Q: The target is an RNA methyltransferase from Actinomycetota, possibly one domain of it: MAYDEDLAHRVRELLSGEQGVEEKPMFGGLAFLVDGNMAVVVSGQGGLMVRVRPEETAKLLSREHVAPMVMRGRQMRGWLRVSSAGLETKRQLRPWVSRGMDYARSLPPKERGYASRRGRRSS

The starting binder is a nanobody: QLQLVESGGGLVQAGGSMRLSCAASGFISNYAVGWHRQAPGKQRELVAKIADGTTYYDDSVKGRFTISRDNTKNTVYLQMNSLKVEDTAVYYCAALALGSGVFREYWGQGTQVTVSS

Co-folded model of the target and the binder:
Amino acid sequence: MAYDEDLAHRVRELLSGEQGVEEKPMFGGLAFLVDGNMAVVVSGQGGLMVRVRPEETAKLLSREHVAPMVMRGRQMRGWLRVSSAGLETKRQLRPWVSRGMDYARSLPPKERGYASRRGRRSS
Amino acid sequence: QLQLVESGGGLVQAGGSMRLSCAASGFISNYAVGWHRQAPGKQRELVAKIADGTTYYDDSVKGRFTISRDNTKNTVYLQMNSLKVEDTAVYYCAALALGSGVFREYWGQGTQVTVSS
Repeated sequence: MAYDEDLAHRVRELLSGEQGVEEKPMFGGLAFLVDGNMAVVVSGQGGLMVRVRPEETAKLLSREHVAPMVMRGRQMRGWLRVSSAGLETKRQLRPWVSRGMDYARSLPPKERGYASRRGRRSS
Repeated sequence: QLQLVESGGGLVQAGGSMRLSCAASGFISNYAVGWHRQAPGKQRELVAKIADGTTYYDDSVKGRFTISRDNTKNTVYLQMNSLKVEDTAVYYCAALALGSGVFREYWGQGTQVTVSS
């Protein structure tokens, strides 16, 4: 296994009862999606990747255990990494999972494939 | 393994100043680095953090403490001015990798800061 199975189990338990949630293995990690939008990823490199509102990214970087998600030398706005040391208890883990879920739920569902409700013929 | 070694702690009178150093065995620019402190009987708390050129401070130290980084010496500093008795604690530096590789926290051993009235 390439990712922390205990962390994945703990995330799964927090999301039990949530509708529209699916798990999708990604290269080296396990993504949790809601209505087709990624919310959090149990990283194969350790810790949790959390999707957040892009405008909140800089503010949340001030928190303990948080680092920017950097891809190919560029910081990815709207994504943070939280180290396992900041996820040891349910009290620590739940707020991060909730934040990722809340943002992902605020996005248009991908399972339906709508580009725009106003500009599309829905029938 | 990244190794972090704190130095610069000791005894100082209230109102005084002190500079802590956190020397890294690797390229410190590849990490978000924070200074934490733990007073006796209290939980450890983040005091200041530097990540990708941006700095953050706890409200209790704003205007008094300054975090800085010297990439050529692989060292992060915490300049502490106008010290108060409540700043007495063990100070630790910790680092989190900025890249996409293994993501774990690295911690130093800590250095004691004692502020006497």

Where do they meet?

A: The site spans target Gln45 and Gly46, a helix, loop and strand from Ala58 to Pro68, and Arg81 to Ala85. Numbering is sequential along each chain, with no antibody scheme. All structures and effects on binding here are computed estimates, not measurements.

Q: The first trial makes p.Gly99Lys and p.Phe103Asn in the binder's CDR3. Gly99's backbone hydrogen-bonds to target Arg81. Phe103 shares a backbone hydrogen bond with target Gln45 and lies against Gly46, Ala67 and Arg81 to Ser83. Does the pair improve binding?

A: No, predicted binding is worse. Lys99 only grazes target Arg81, Asn103 touches Gly46 and hydrogen-bonds to Ser84, and binder Val102 loses its backbone bond to target Gln45. A small amide probably cannot cover the ring's broad footprint.

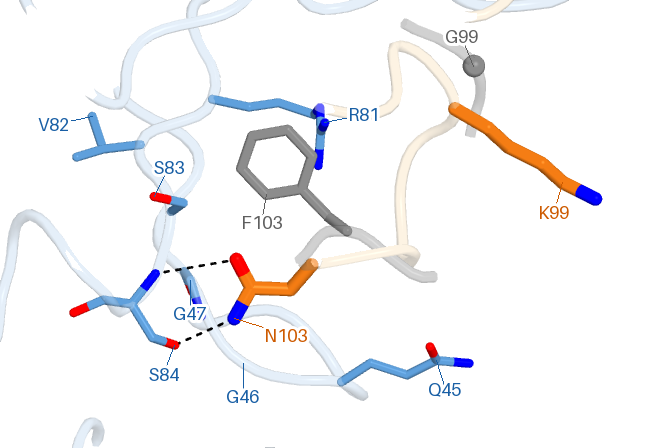
Mutations p.Phe103Asn and p.Gly99Lys near target Gln45, Arg81 and Ser84, with old side chains gray, new ones orange and target residues blue. The close-ups each come from a single predicted structure, whose polar contacts are dashed; the text counts only contacts that most of the models share.

Q: If we instead introduce p.Gly99Trp and p.Phe103Thr at those same contacts, should we expect improvement?

A: No, expect a steep decline. No reliable binding pose emerges, so lost ring packing or a stiffened loop is only a guess.

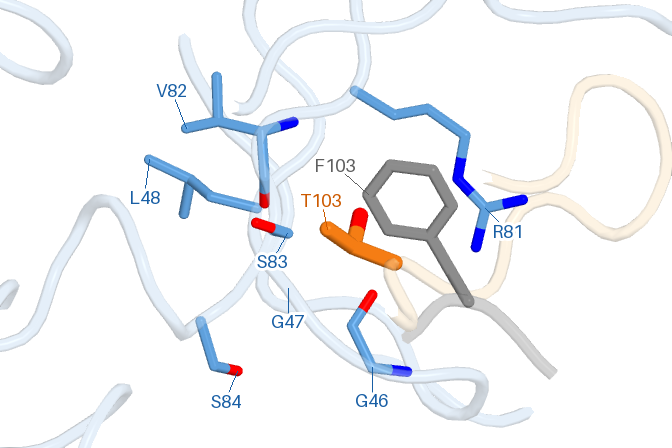
Mutation p.Phe103Thr, overlaid on the parent pose, near target Gly46 and Arg81.

Q: Binder Ala32 in CDR1 has no stable contact, and Asp52 in CDR2 grazes target Gln75. How do p.Ala32Val and p.Asp52Gly affect binding strength?

A: Predicted strength increases, and this becomes the parent sequence, the best so far and the base for further mutations. Val32 rests against target Ala67 and Pro68, while Gly52 makes no lasting contact. Added nonpolar packing plausibly helps, though removing the aspartate may too.

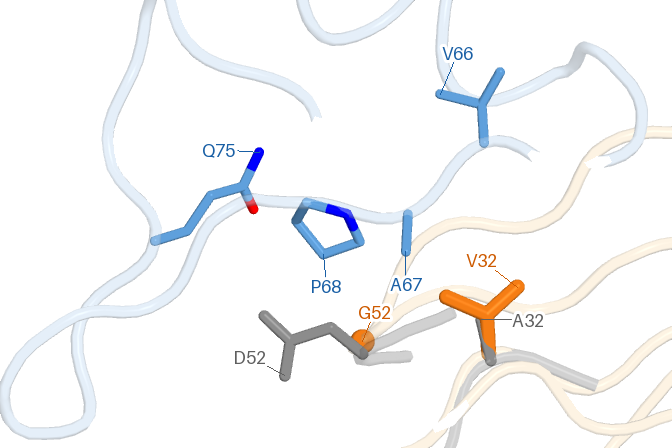
Mutations p.Ala32Val and p.Asp52Gly near target Ala67, Pro68 and Gln75.

Q: Evaluate p.Val32Phe, p.Lys49His, p.Phe103Asp and p.Glu105Gln. Besides the packing of binder Val32 and Phe103, these involve Lys49's hydrogen bonds to the target backbone at Leu61, Arg63 and Val66, and Glu105's to target His65 and Ser83.

A: Computed affinity drops sharply, leaving no dependable pose. Histidine probably lacks lysine's reach toward the backbone carbonyls, but any of the four could contribute.

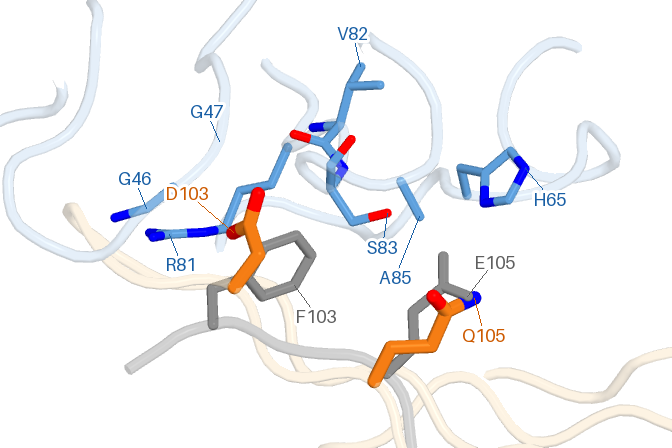
Mutations p.Phe103Asp and p.Glu105Gln, overlaid on the parent pose, near target His65 and Ser83.

Q: Binder Val32 touches target Ala67 and Pro68, and binder Leu96 lies along target His65, Val66 and Ala67. How does a variant with p.Val32Met and p.Leu96Gln compare with the parent sequence?

A: It is predicted to bind far more weakly, and its placement is uncertain. This patch may suit compact nonpolar side chains better than flexible or polar ones.

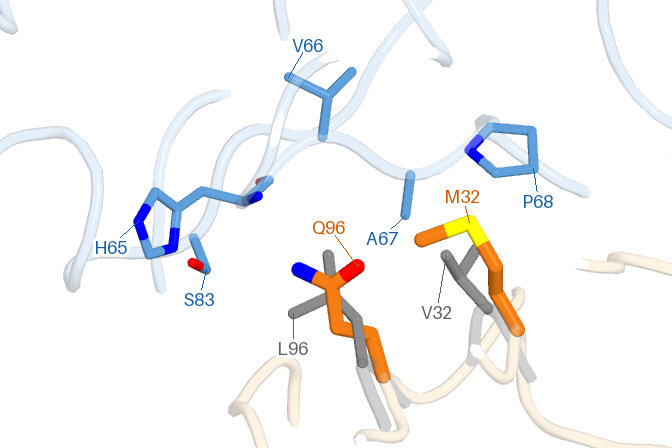
Mutations p.Leu96Gln and p.Val32Met near target His65 to Pro68.

Q: Binder Gly101 and Val102 skim target Gln45, while Lys49 holds the target backbone and Phe103 covers target Arg81 to Ser83. Do p.Lys49Trp, p.Gly101Ser, p.Val102Ser and p.Phe103Tyr give better affinity?

A: No, modelled affinity is much poorer, without a trustworthy pose. One likely cost is that tryptophan cannot reproduce the hydrogen bonding of lysine's ammonium group.

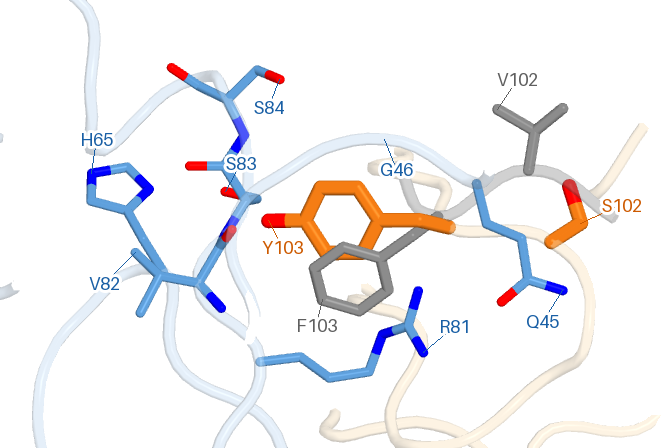
Mutations p.Phe103Tyr and p.Val102Ser, overlaid on the parent pose, near target Gln45 and Arg81.

Q: Binder Tyr56 lies against target Leu61 and Ser62, Leu98 against target Gln45, and both Leu96 and Phe103 against target Ala67. Do p.Tyr56Asn, p.Leu96Met, p.Leu98Ile and p.Phe103Ile make it bind better?

A: No, predicted binding is far worse, and the new contacts are unresolved. Three replacements stay hydrophobic, so shape or aromatic surface may matter too.

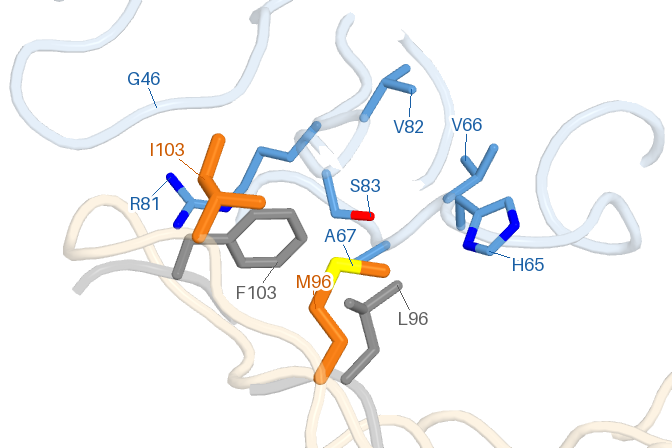
Mutations p.Phe103Ile and p.Leu96Met near target His65, Ala67 and Arg81.

Q: Binder Leu98 touches target Gln45, Val102 grazes it, and Gly99 and Ser100 now lack stable contacts. Should we expect improvement from p.Leu98Tyr, p.Gly99Ser, p.Ser100Gly and p.Val102Tyr?

A: No, expect a large decline, with no convincing pose. The sparse old contacts don't explain it. Moving a glycine and adding two rings might reshape CDR3.

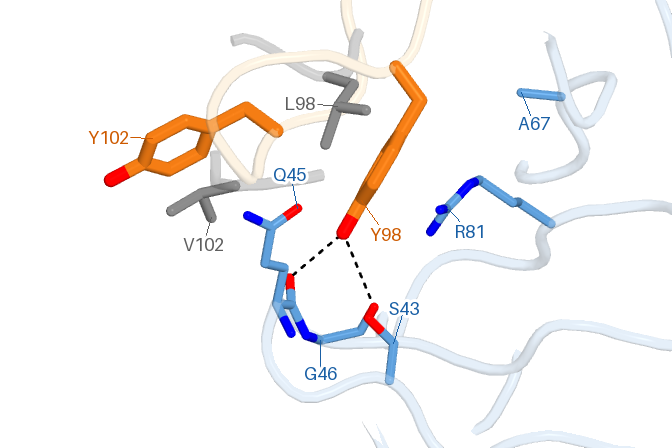
Mutations p.Leu98Tyr and p.Val102Tyr near target Gln45 and Arg81.

Q: What is the impact of p.Lys49Glu, p.Tyr56His, p.Phe103Ser and p.Glu105His? The first two old residues meet the target around Leu61, the other two around Ser83.

A: Computed binding strength falls greatly, and the binder cannot be placed reliably. Among several possible costs, glutamate would offer negative charge to carbonyls that need hydrogen-bond donors.

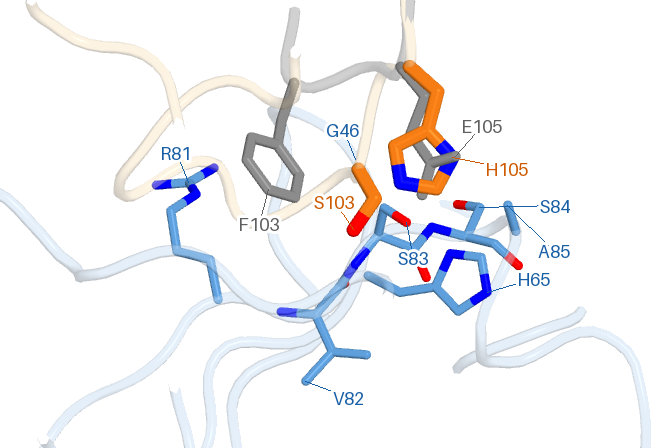
Mutations p.Phe103Ser and p.Glu105His, overlaid on the parent pose, near target His65 and Ser83.

Q: Evaluate p.Val32Ala, p.Thr54Asp, p.Leu98Phe and p.Val102Ile. Binder Val32 touches target Ala67 and Pro68, Thr54 has no lasting contact, and Leu98 and, faintly, Val102 meet target Gln45.

A: Predicted affinity increases, making this the parent sequence. Phe98 spans target Gln45 and Arg81, Ala32 keeps Ala67, Asp54 grazes Ala58, and Ile102 grazes Gln45. Binder Asn30, Ala51 and Tyr56 gain packing against target Val70, Leu61 and Ala58, respectively. The interface may have settled differently, with no single mutation earning the credit.

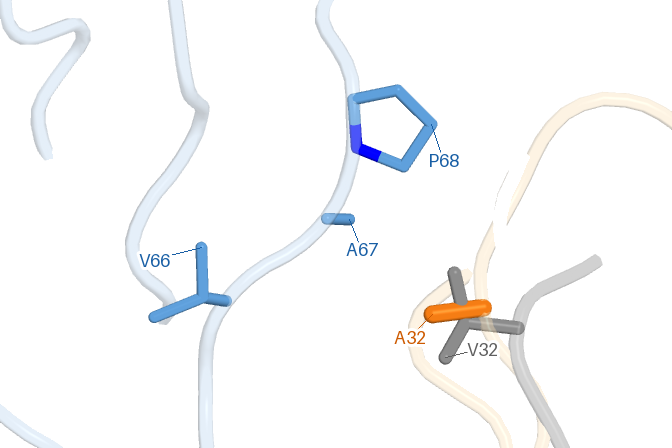
Mutation p.Val32Ala near target Val66, Ala67 and Pro68.

Q: Binder Tyr31 and Gly52 brush target Pro68, while Phe98 and Phe103 both contact target Gln45 and Arg81. How does a variant with p.Tyr31Val, p.Gly52Thr, p.Phe98Leu and p.Phe103Asn compare?

A: It is expected to bind much more weakly than the parent sequence, with no clear pose. Removing three aromatic rings probably strips away packing.

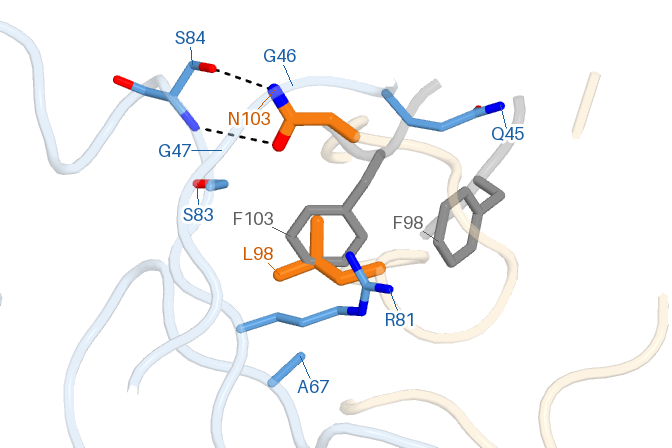
Mutations p.Phe103Asn and p.Phe98Leu near target Gln45 and Arg81.

Q: Do p.Gly52Asn, p.Tyr56Glu, p.Ile102Leu and p.Phe103Trp give better affinity? Binder Gly52 and Ile102 make glancing contacts, Tyr56 lies on the target helix and hydrogen-bonds to its Ala58 backbone, and Phe103 covers target Ala67, Arg81 and Ser83.

A: No, predicted affinity is far poorer, and the geometry is uncertain. Glutamate may suit the helix surface badly, and tryptophan may not fit where phenylalanine does.

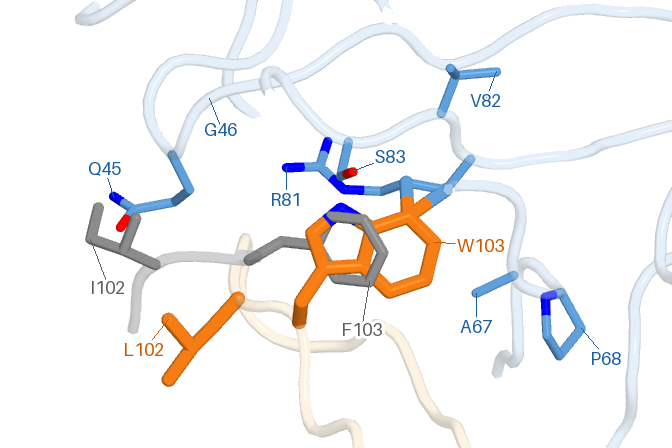
Mutations p.Phe103Trp and p.Ile102Leu near target Gln45, Ala67 and Arg81.

Q: Binder Asn30 touches target Val70, Tyr56 the helix, Leu96 target His65 to Ala67, and Glu105 target His65 and Ser83. Do p.Asn30Val, p.Tyr56Asp, p.Leu96Asn and p.Glu105Asp improve binding?

A: No, modelled binding is much worse. No credible pose remains even with Phe103 intact, perhaps because short polar groups at 56 and 96 cannot replace the lost packing.

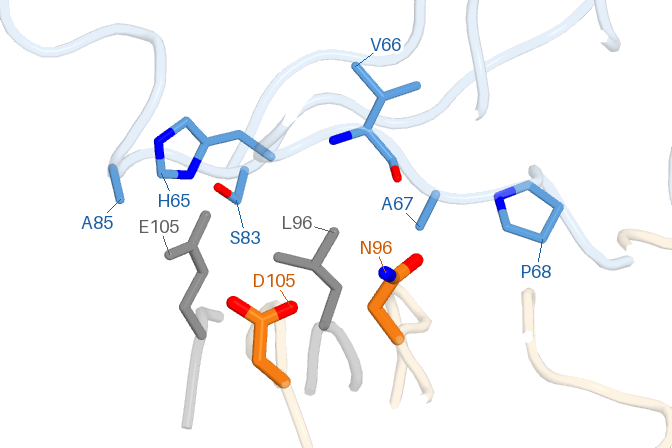
Mutations p.Leu96Asn and p.Glu105Asp near target His65, Ala67 and Ser83.

Q: Binder Ala32 touches target Ala67, Ala51 target Leu61, and Phe98 target Gln45 and Arg81, while Ala97 has no stable contact. Should we expect improvement from p.Ala32Val, p.Ala51Val, p.Ala97Gly and p.Phe98Leu?

A: Yes, improvement is expected, and this becomes the parent sequence. Val51 bridges target Leu61 and Pro68, Val32 keeps Ala67, Leu98 keeps only Gln45, and Gly97 still lacks a partner. Binder Lys49 and Phe103 gain packing against target Ser62 and Val82, while Asn30 and Tyr56 lose theirs against target Val70 and Ala58. Val51 plausibly fills a nonpolar gap, though its effect isn't isolated.

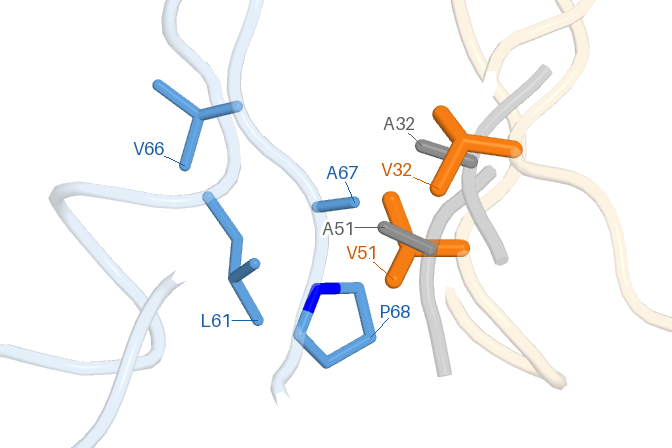
Mutations p.Ala32Val and p.Ala51Val near target Leu61, Ala67 and Pro68.

Q: Identify the impact of p.Leu98Thr, p.Gly101Gln, p.Phe103Tyr and p.Glu105Tyr. Binder Leu98 and, lightly, Gly101 touch target Gln45, while Phe103 and Glu105 share target Ser83.

A: Predicted binding strength decreases sharply, with no settled pose. Tyrosine may be too bulky to mimic Glu105's hydrogen bonds, and a hydroxyl at 103 may lack room.

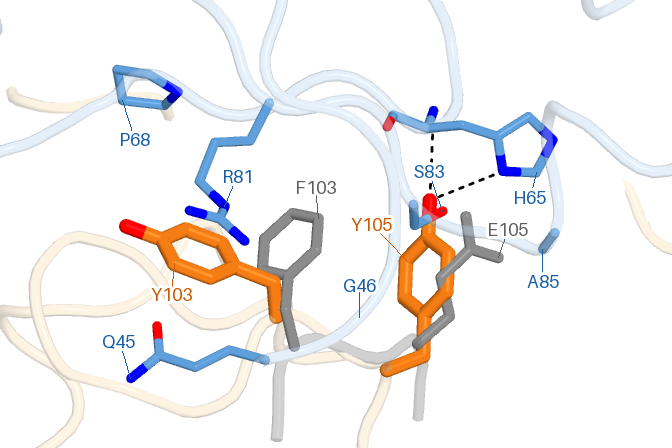
Mutations p.Phe103Tyr and p.Glu105Tyr near target His65, Arg81 and Ser83.

Q: Binder Leu96 and Phe103 both rest against target Ala67, and Gly101 and Ile102 skim target Gln45. What do p.Leu96Ser, p.Gly101Thr, p.Ile102Leu and p.Phe103Asp do to affinity?

A: Computed affinity decreases greatly, and no contacts can be trusted. Trading two large hydrophobic side chains for small polar ones probably leaves that surface uncovered.

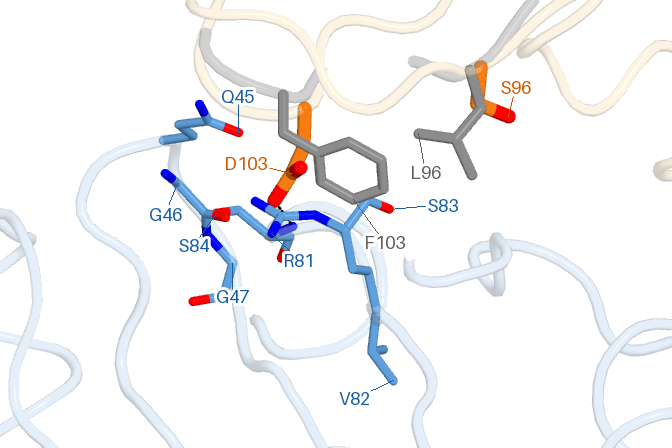
Mutations p.Phe103Asp and p.Leu96Ser near target Gly46, Arg81 and Ser83.

Q: How does a variant with p.Lys49Trp, p.Tyr56Asp, p.Phe103Trp and p.Glu105Leu compare? The first three old residues hydrogen-bond to the target backbone, and Glu105 to target His65 and Ser83.

A: It is modelled as binding far more weakly, in no definite orientation. Losing the polar partners at 49 and 105 is one plausible cause.

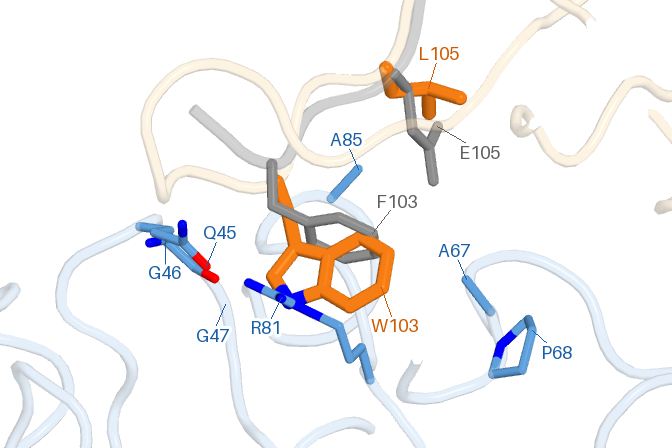
Mutations p.Phe103Trp and p.Glu105Leu, overlaid on the parent pose, near target Ala67 and Arg81.

Q: Do p.Leu96Trp, p.Leu98Met, p.Gly101Leu and p.Phe103Gln give better affinity? These CDR3 positions collectively touch target Gln45, His65 to Ala67 and Arg81 to Ser83.

A: No, expected affinity is much poorer, with no reliable pose. Tryptophan might crowd the target strand, while glutamine gives up the ring's flat surface.

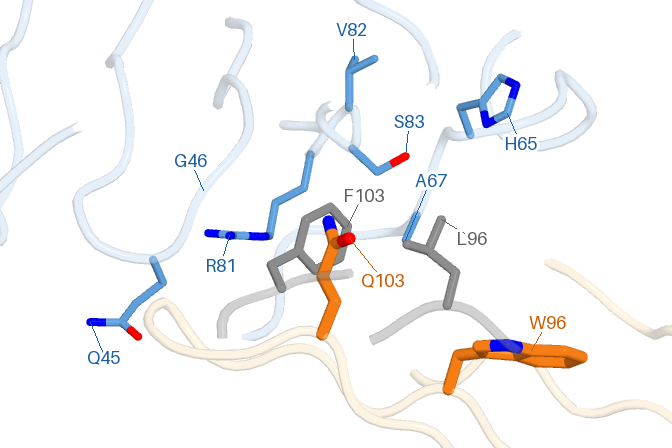
Mutations p.Phe103Gln and p.Leu96Trp near target His65, Ala67 and Arg81.

Q: Binder Tyr56 meets target Ala58, Leu61 and Ser62, Ile102 grazes target Gln45, Phe103 covers target Ala67 and Arg81 to Ser83, and Glu105 bonds to target His65 and Ser83. Do p.Tyr56Phe, p.Ile102Arg, p.Phe103Ile and p.Glu105Asp improve binding?

A: No, predicted binding is far worse. Phe56 loses the hydrogen bond and keeps only target Ser62, and Arg102 skims target Gly44 to Gly46. Ile103 keeps its backbone bond and gains target Gly46 but loses Ala67 and Val82. Asp105 retains its hydrogen bonds without the packing. These modest losses probably add up.

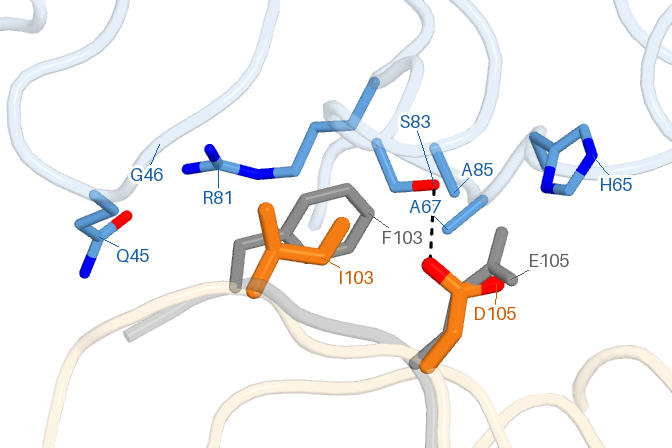
Mutations p.Phe103Ile and p.Glu105Asp near target Gln45, His65 and Ser83.

Q: Which design ranks best overall?

A: The parent sequence from the trial introducing Val51, predicted to bind far better than the start, with a confidently modelled interface: QLQLVESGGGLVQAGGSMRLSCAASGFISNYVVGWHRQAPGKQRELVAKIVGGDTYYDDSVKGRFTISRDNTKNTVYLQMNSLKVEDTAVYYCAALGLGSGIFREYWGQGTQVTVSS

It carries p.Ala32Val, p.Ala51Val, p.Asp52Gly, p.Thr54Asp, p.Ala97Gly and p.Val102Ile.

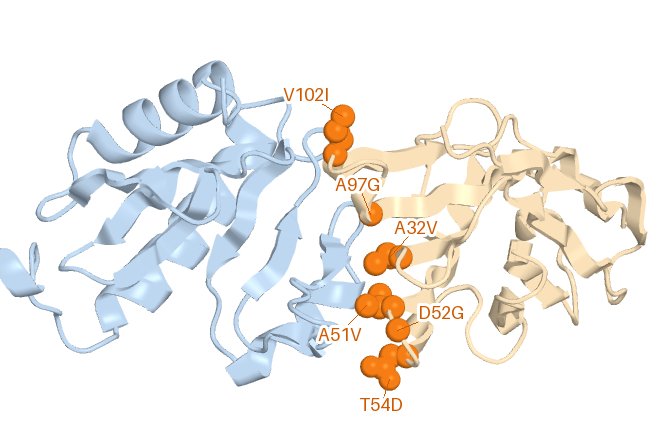
The final complex, with the target pale blue, the binder pale orange and side chains that differ from the start as orange spheres.

Q: What does this target want from a binder?

A: The predictions favor closely fitted nonpolar packing bordered by hydrogen bonds. Binder Phe103 covers target Ala67 and Arg81 to Ser83, Leu96 lies along target His65 to Ala67, and Tyr56 offers the helix both a ring and a hydroxyl. Binder Lys49 supplies a long donor for the target backbone, and Glu105 an acceptor for target His65 and Ser83. Framework His36 and Arg44, never varied, meet target Glu64 through a hydrogen bond and a salt bridge.

Gains accompany changes around that core. Valine suits binder position 51, while alanine or valine at 32 and leucine or phenylalanine at 98 all appear in improved designs. The predictions argue against replacing Phe103, even with another aromatic, putting polar or oversized groups at 96, giving up Lys49, Tyr56 or Glu105, or heavily rewriting the CDR3 tip. Every trial combines mutations, so each position's role remains an inference.